# Side-chain edits to a helical minibinder against a cupin domain

The binder covers a patch of a cupin domain-containing protein where the edges of several β-strands meet the neighbouring loops and a short helix. This surface mixes basic and acidic side chains with small nonpolar ones and exposed backbone. The binder is a 77-residue miniprotein with three helices.

Target sequence: MQVFDLKAMKAYSYEERDKNVFYKAKEFKARIIELQAGGEMPTCEMASYVIFYVIEGAAEVRVNQEIINIKEGQCLITEPATLSMRTNDGVKIMGIQVVKS

Starting binder sequence: GEINLGPDMTLDDLRRAFREAQRHMRVLRSPASSPRERARAYERNEAIYDAFFRNIGKNPEFARAYRALVEQAERRR

In silico complex, binder last:
């Protein structure tokens, strides 16, 4: 059992997203995502359920053909989908990938 | 040859890895796939996408080619 202080955690740039994984189990993987103002997460086809919890800031997330805005304190949960994200002012997110069985 | 998933992927590596990732997605979507097949496909697919993002951040030509492949794949859906 571990406690993580999400607000205090620092993230590498998204190009090094594999280094941002702070918990990994067989069933799921958790990482910090931090994008600077004007930054983006490139389009990725996801094989897993995805949870995005916004720790700070706001982002626009594209889920397949839909555009969804999320902000601090909000949580987006998706089935496997094609995802991308962008932010005008910066965003810090806890991202969880849950293996679909 | 083997696909180079290092920080210096060529455009040929990109195209081959993208096709491989699409094959893994088909395995992961199929109800006929075994748990072992799904686990292997998932792990390899994650490694491929980690490599894509690493290269996108370092190489504008790679980034442009990646976006083109994604757009092409989305049109076929």
């Amino acid at each position: 059992m571990q406690v993580f202080d999400l607000k205090a955690m620092k993230a590498y740039s998204y190009e090094e997203r594999d280094k941002n994984v702070f918990y990994k189990a067989k069933e799921f993987k958790a990482r910090i995502i931090e994008l600077q103002a004007g930054g983006e997460m490139p389009t990725c086809e996801m094989a897993s359920y995805v949870i995005f919890y916004v720790i700070e800031g706001a982002a626009e997330v594209r889920v397949n053909q839909e555009i969804i805005n999320i902000k601090e304190g909000q949580c987006l949960i998706t089935e496997p989908a094609t995802l991308s994200m962008r932010t005008n002012d910066g965003v810090k997110i806890m991202g969880i990938q849950v293996v679909k069985s | 040859g083997e696909i180079n998933l290092g920080p210096d992927m060529t455009l040929d590596d990109l195209r081959r890895a993208f096709r491989e990732a699409q094959r893994h997605m088909r395995v992961l979507r199929s109800p006929a796939s075994s748990p072992r097949e799904r686990a292997r496909a998932y792990e390899r697919n994650e490694a491929i996408y980690d490599a894509f993002f690493r290269n996108i951040g370092k190489n504008p030509e790679f980034a442009r080619a990646y976006r083109a492949l994604v757009e092409q794949a989305e049109r076929r859906r």

All structures are predictions, and each binding outcome is computed from the modelled interface rather than measured. Each design is made from the template, meaning the best design so far, and compared with it. Edits always refer to binder residues.

## Design 1: I56M

With I56M, predicted binding improves. Binder position 56, on helix 2, rests against the target's P42 both as isoleucine and as methionine. The longer, unbranched methionine may mould itself better to the proline ring. Elsewhere, binder E43 gains a salt bridge to target K24, so the benefit need not be local. I56M is carried forward in the new template.

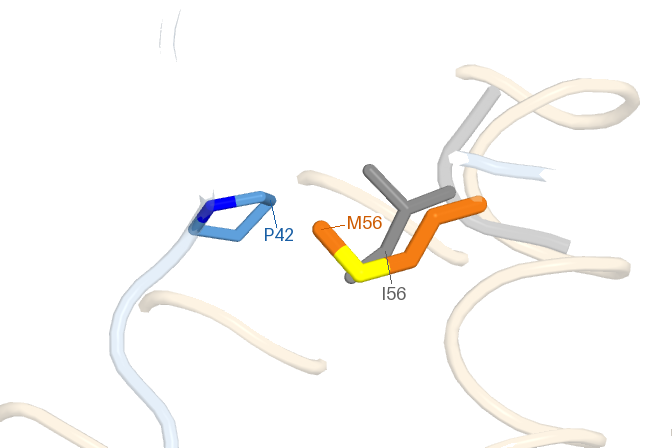
The I56M edit beside target P42, with the old side chain in gray, the new one in orange and target residues in blue. Dashes in these pictures mark polar contacts in a single prediction; the discussion ignores those that don't recur across predictions.

## Design 2: R38Y and A39R

After R38Y and A39R, the binder is expected to bind about as before. Both positions lie early in helix 2. Binder R38 only grazes target K100 and S101, whereas tyrosine lies against K100 and hydrogen-bonds to its backbone. Binder A39 has no stable contact, and arginine there brings a positive charge close to target K26. A useful contact and a repulsion may cancel, although neither edit is tested alone. The template is unchanged.

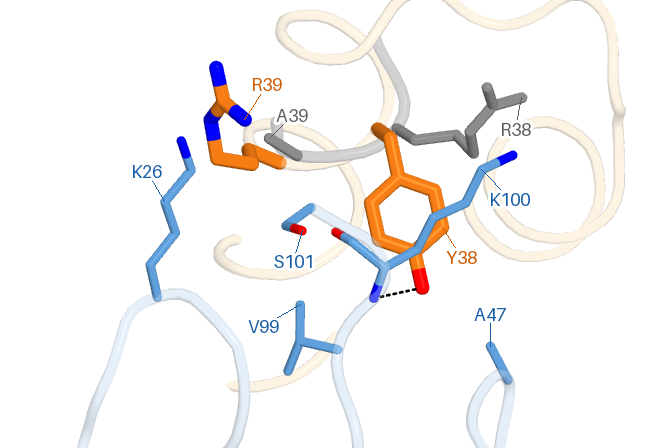
R38Y and A39R, shown with target K26, V99, K100 and S101.

## Design 3: E46D, Y49W, R54A and E74K

After E46D, Y49W, R54A and E74K, the predicted affinity for the target is much lower. The complex cannot be modelled reliably, so only the template's contacts are informative. On helix 2, binder E46 forms salt bridges with target R17, K29 and R31 and a hydrogen bond with Q97. Binder Y49 leans on target C44, and binder R54 pairs with target D18. On helix 3, binder E74 pairs with target R62.

The edits shorten one acid, enlarge a ring, remove a positive charge and reverse a negative one. Any of these could contribute, and none is retained.

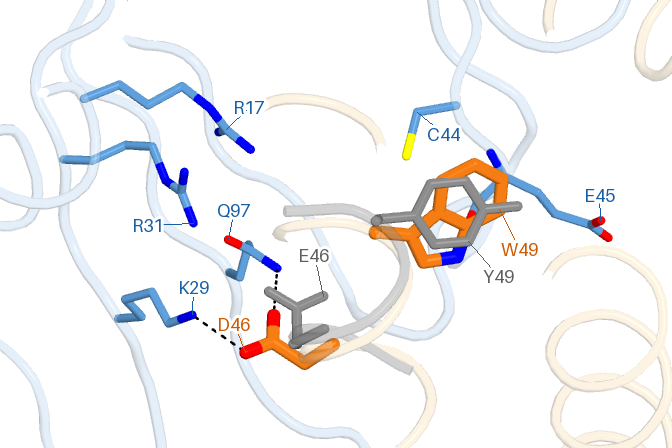
E46D and Y49W, shown with target R17, K29, R31, C44, E45 and Q97.

## Design 4: E46D and Y49F

In the model, E46D with Y49F is a loss for binding. Aspartate at binder position 46 still reaches target R17, K29 and Q97, but the salt bridge to R31 is gone. Phenylalanine at 49 keeps the contact with target C44 without the tyrosine hydroxyl. The shorter acid may have trouble spanning the basic cluster in this setting, though the effects of the two edits cannot be separated. The template stays as it is.

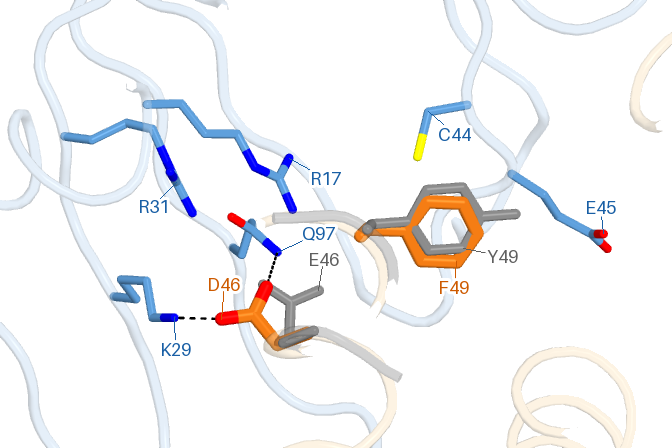
E46D and Y49F, shown with target R17, K29, R31, C44, E45 and Q97.

## Design 5: E43D and R54E

With E43D and R54E, predicted binding weakens sharply, and no dependable binding mode emerges. In the template, binder E43 pairs with target K24, while binder R54 pairs with target D18 and shares a main-chain hydrogen bond with target E15. Glutamate at 54 would face these acidic residues with a like charge. That repulsion is a plausible cause, but shortening the acid at 43 may also matter. Both edits are dropped.

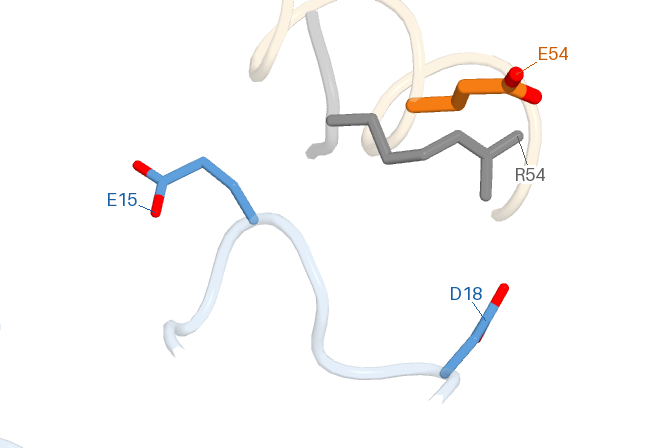
R54E, shown with target E15 and D18.

## Design 6: A47R and A63L

After A47R and A63L, the binder is expected to bind more loosely. Neither binder position 47, on helix 2, nor 63, on helix 3, makes a stable target contact before or after the edits. The salt bridge from binder E43 to target K24 disappears. Larger side chains might disturb the arrangement of the helices, but the contacts offer no direct explanation. The template is kept.

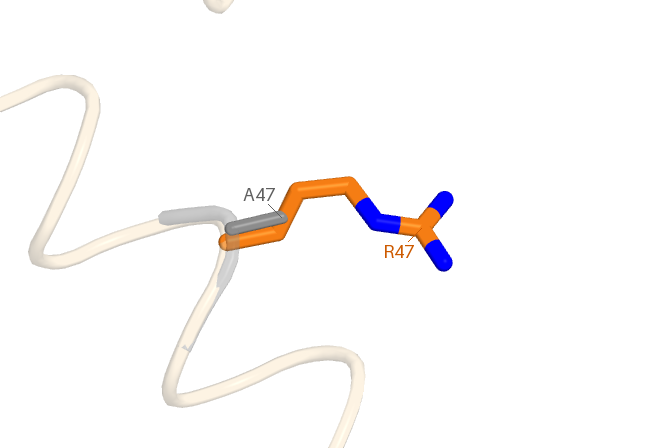
A47R, with no target residue near enough to be drawn.

## Design 7: R54A and R76E

After R54A and R76E, the computed affinity is much lower. Alanine at binder position 54 loses both the salt bridge to target D18 and the main-chain hydrogen bond to E15, which it now only brushes. Binder position 76, on helix 3, has no lasting target contact in either form. The links from binder E43 to target K24 and from binder E46 to target R17 also break.

Together with designs 3 and 5, this suggests that R54 helps anchor helix 2, although it is never changed alone. Neither edit is kept.

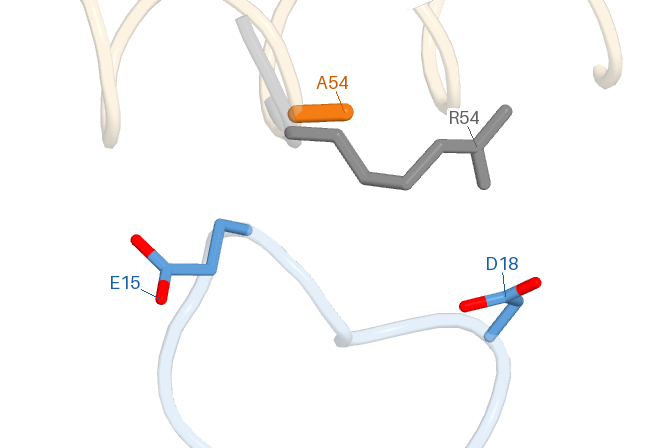
R54A, shown with target E15 and D18.

## Design 8: E46Q and G57R

By prediction, E46Q with G57R is a large loss for binding. The model gives no trustworthy placement of the binder. Glutamine has nearly the shape of binder E46 but lacks the charge that complements target R17, K29 and R31. Binder G57, late in helix 2, only skims target E15, and arginine adds considerable bulk there. Losing the charge is a likely cause, with a contribution from G57R not excluded. The template remains the same.

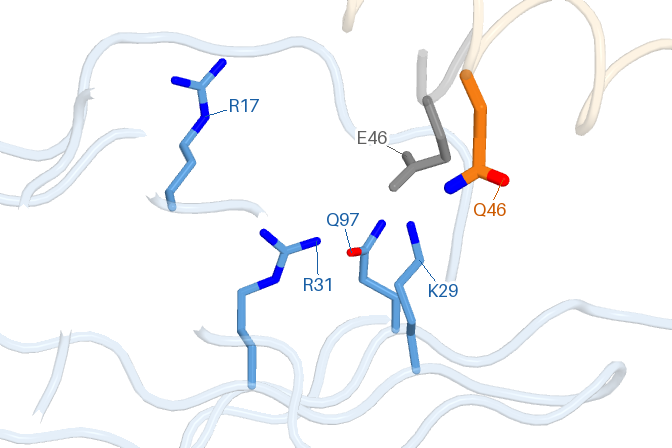
E46Q, shown with target R17, K29, R31 and Q97.

## Design 9: Y42K and Y49W

With Y42K and Y49W, modelled binding weakens greatly, and the binder's position becomes uncertain. In the template, binder Y42 on helix 2 covers target A47 and V99 and hydrogen-bonds to Q97. Lysine would replace that broad ring with a flexible, charged chain. Tryptophan at binder position 49 may be too large for the space beside target C44. This would also fit design 3, but neither design isolates it. Both edits are set aside.

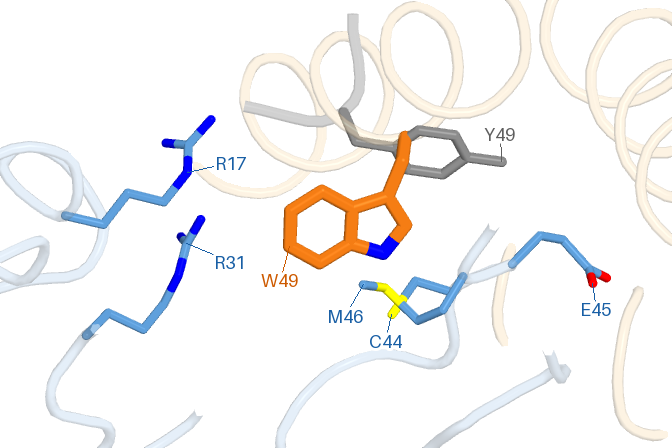
Y49W, shown with target R17, R31, C44, E45 and M46.

## Design 10: L28V, A39R, E46D and Y49F

After L28V, A39R, E46D and Y49F, the binder is predicted to bind more tightly. On helix 1, binder L28 has only a glancing contact with target A47, while the smaller valine nestles against A47 and P80. Nearby, binder M25 gains contact with target M46, P80 and A81, as though the helix sits closer.

Binder R39 lies along target K26 and hydrogen-bonds to its backbone. Binder D46 engages target R17, K29, R31 and Q97, and binder F49 touches target E45 as well as C44. Some polar links are lost: binder R29 to target E45, binder Y42 to target Q97, and binder E43 to target K24.

Design 4 has E46D and Y49F on the same template and fares worse, so L28V, A39R or both make the difference. Aspartate can evidently reach the whole basic cluster when its surroundings allow. All four edits enter the template.

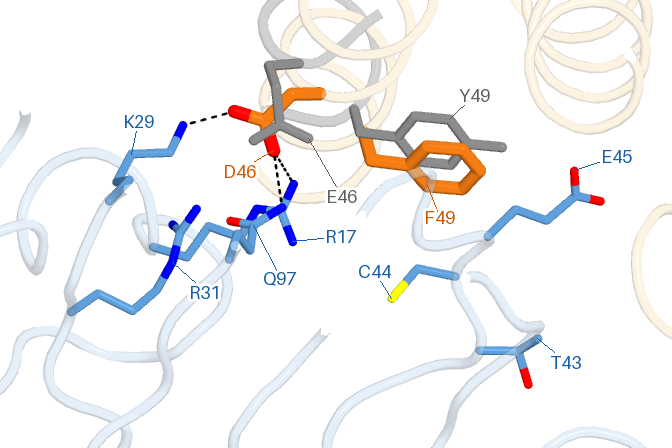
E46D and Y49F, shown with target R17, K29, R31, T43, C44, E45 and Q97.

## Design 11: N45R

After N45R, the expected affinity is far lower, and no reliable complex is obtained. Binder N45, on helix 2, hydrogen-bonds to the backbone of target E45 and sits against target A47. A short amide suits such a close approach to the main chain. Arginine probably cannot fit or reproduce that bond, even with an acidic residue nearby. Because this edit is made alone, the loss can be assigned to it, and the template retains asparagine.

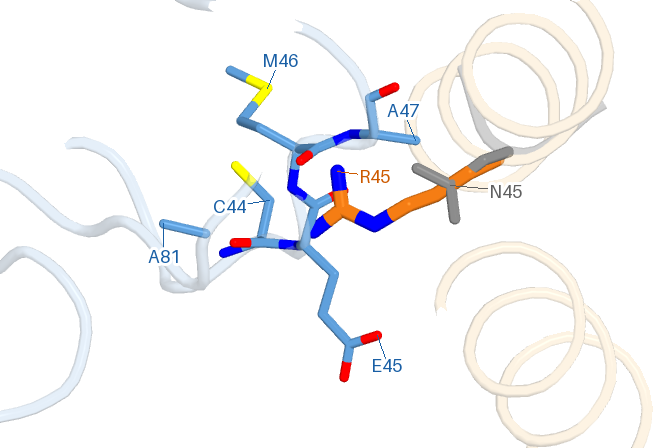
N45R superimposed on the template's pose, with target C44, E45, M46, A47 and A81.

## Design 12: R38Y and A47E

As modelled, R38Y with A47E is a loss for binding. Tyrosine at binder position 38 turns the marginal contact of arginine into packing against target V99 and K100. Binder position 47 has no stable target contact as alanine or glutamate. Elsewhere, binder P35 parts from target S101, and binder Y42 from target Q97.

Both designs that replace binder A47 fare worse, which hints at an indirect preference for alanine, but each carries a second edit. The template is unchanged.

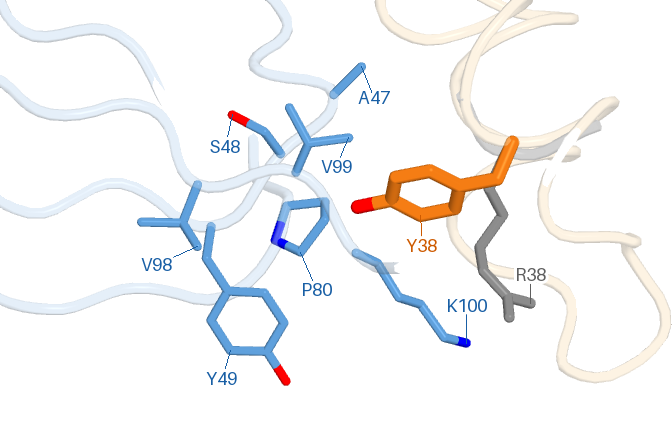
R38Y, shown with target A47, S48, P80, V99 and K100.

## Design 13: H24N and F52I

With H24N and F52I, computed binding improves. Neither binder position 24, on helix 1, nor 52, on helix 2, holds a contact with the target before or after editing. Binder A21 now meets target E45, while binder F53 loses its contact with target E15 and binder R54 loses its main-chain bond to that residue. The helices may settle slightly differently, but the contacts do not account for the gain. Both edits are carried forward.

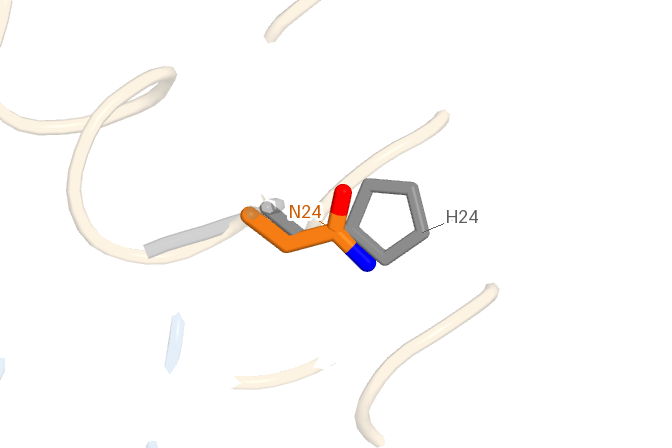
H24N, with no target residue within drawing range.

## Design 14: D46S

After D46S, the binder is predicted to bind far more loosely, with no credible bound arrangement. Binder D46 forms salt bridges with target R17, K29 and R31 and a hydrogen bond with Q97. Serine is both shorter and uncharged. This single edit shows how much the model depends on the position. Taken with E46Q in design 8, it points to the negative charge as the essential feature. Aspartate stays in the template.

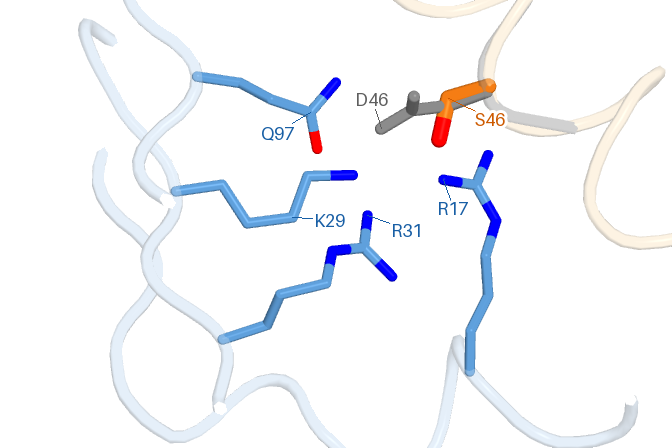
D46S superimposed on the template's pose, with target R17, K29, R31 and Q97.

## Design 15: R38Y and E71A

After R38Y and E71A, the predicted affinity is higher. Binder Y38 lies against target K100 and S101, which arginine scarcely reaches. An aromatic ring can cover the nonpolar stem of a lysine without bringing a like charge. Binder position 71, on helix 3, makes no stable target contact in either form. Binder V28 gains a backbone hydrogen bond to target K100 and binder M56 reaches target Y14, while binder Y42 leaves target A47.

R38Y also appears in designs 2 and 12 without a net gain, so the benefit may depend on context or come from E71A. Both edits join the template.

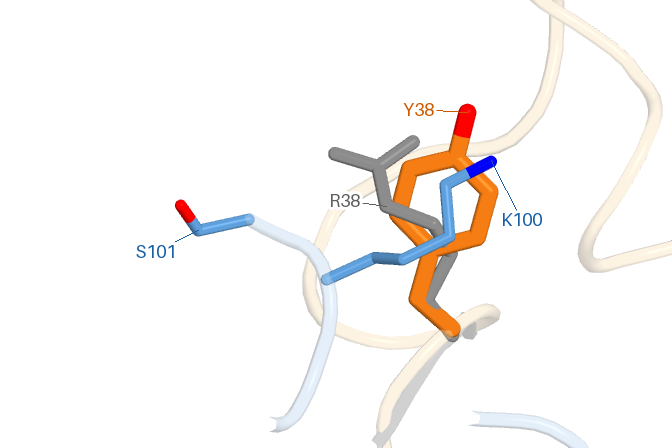
R38Y, shown with target K100 and S101.

## Design 16: V28A

In the prediction, V28A makes little difference to binding. Alanine at binder position 28 keeps the contacts of valine with target A47 and P80, along with the backbone hydrogen bond to K100. Binder Q22 and R29 gain hydrogen bonds to target E45 and N64, respectively, with no clear net benefit. A small nonpolar side chain appears sufficient here, and the template keeps valine.

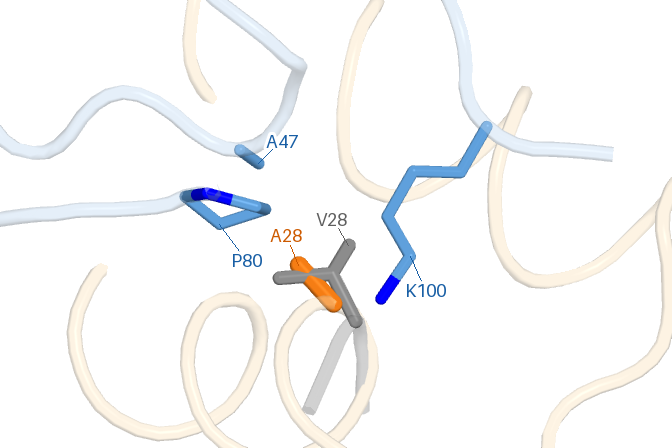
V28A, shown with target A47, P80 and K100.

## The resulting binder

Design 15 is the best overall. It carries H24N, L28V, R38Y, A39R, E46D, Y49F, F52I, I56M and E71A. Its predicted binding is far better than that of the starting design, and its interface is modelled with confidence.

Final binder sequence: GEINLGPDMTLDDLRRAFREAQRNMRVVRSPASSPREYRRAYERNDAIFDAIFRNMGKNPEFARAYRALVAQAERRR

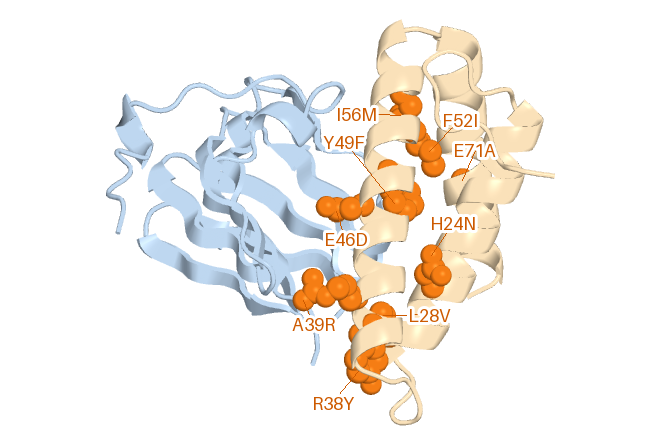
The whole final complex, with the target in pale blue, the binder in pale orange and the side chains that differ from the start as orange spheres.

## What the target wants from a binder

Helix 2 carries most of the interface, and single edits give the clearest evidence. The predictions favor an acid at binder position 46, facing target R17, K29 and R31. They also favor asparagine at 45, against the backbone of target E45, and methionine at 56, against target P42. Combined edits support arginine at 54, opposite target D18.

Around these positions, the best model places binder Y42 on target S48, Q97 and V99, binder F49 on target C44 and E45, and binder F53 on target Y14, R17 and P42 to C44. Binder Y38 and R39 meet target K100 and K26, with benefits that seem to depend on context. On helix 1, M25 and a small nonpolar residue at 28 cover target A47 and P80. Further salt bridges join binder D50, R67, E74 and R77 to target R17, E40, R62 and E45, respectively, though none is tested alone.

The predictions argue against a neutral residue at binder position 46 and against arginine at 45. Less firmly, because the edits come in combinations, they disfavor alanine or glutamate at 54, tryptophan at 49, lysine at 42 and large charged side chains at 47.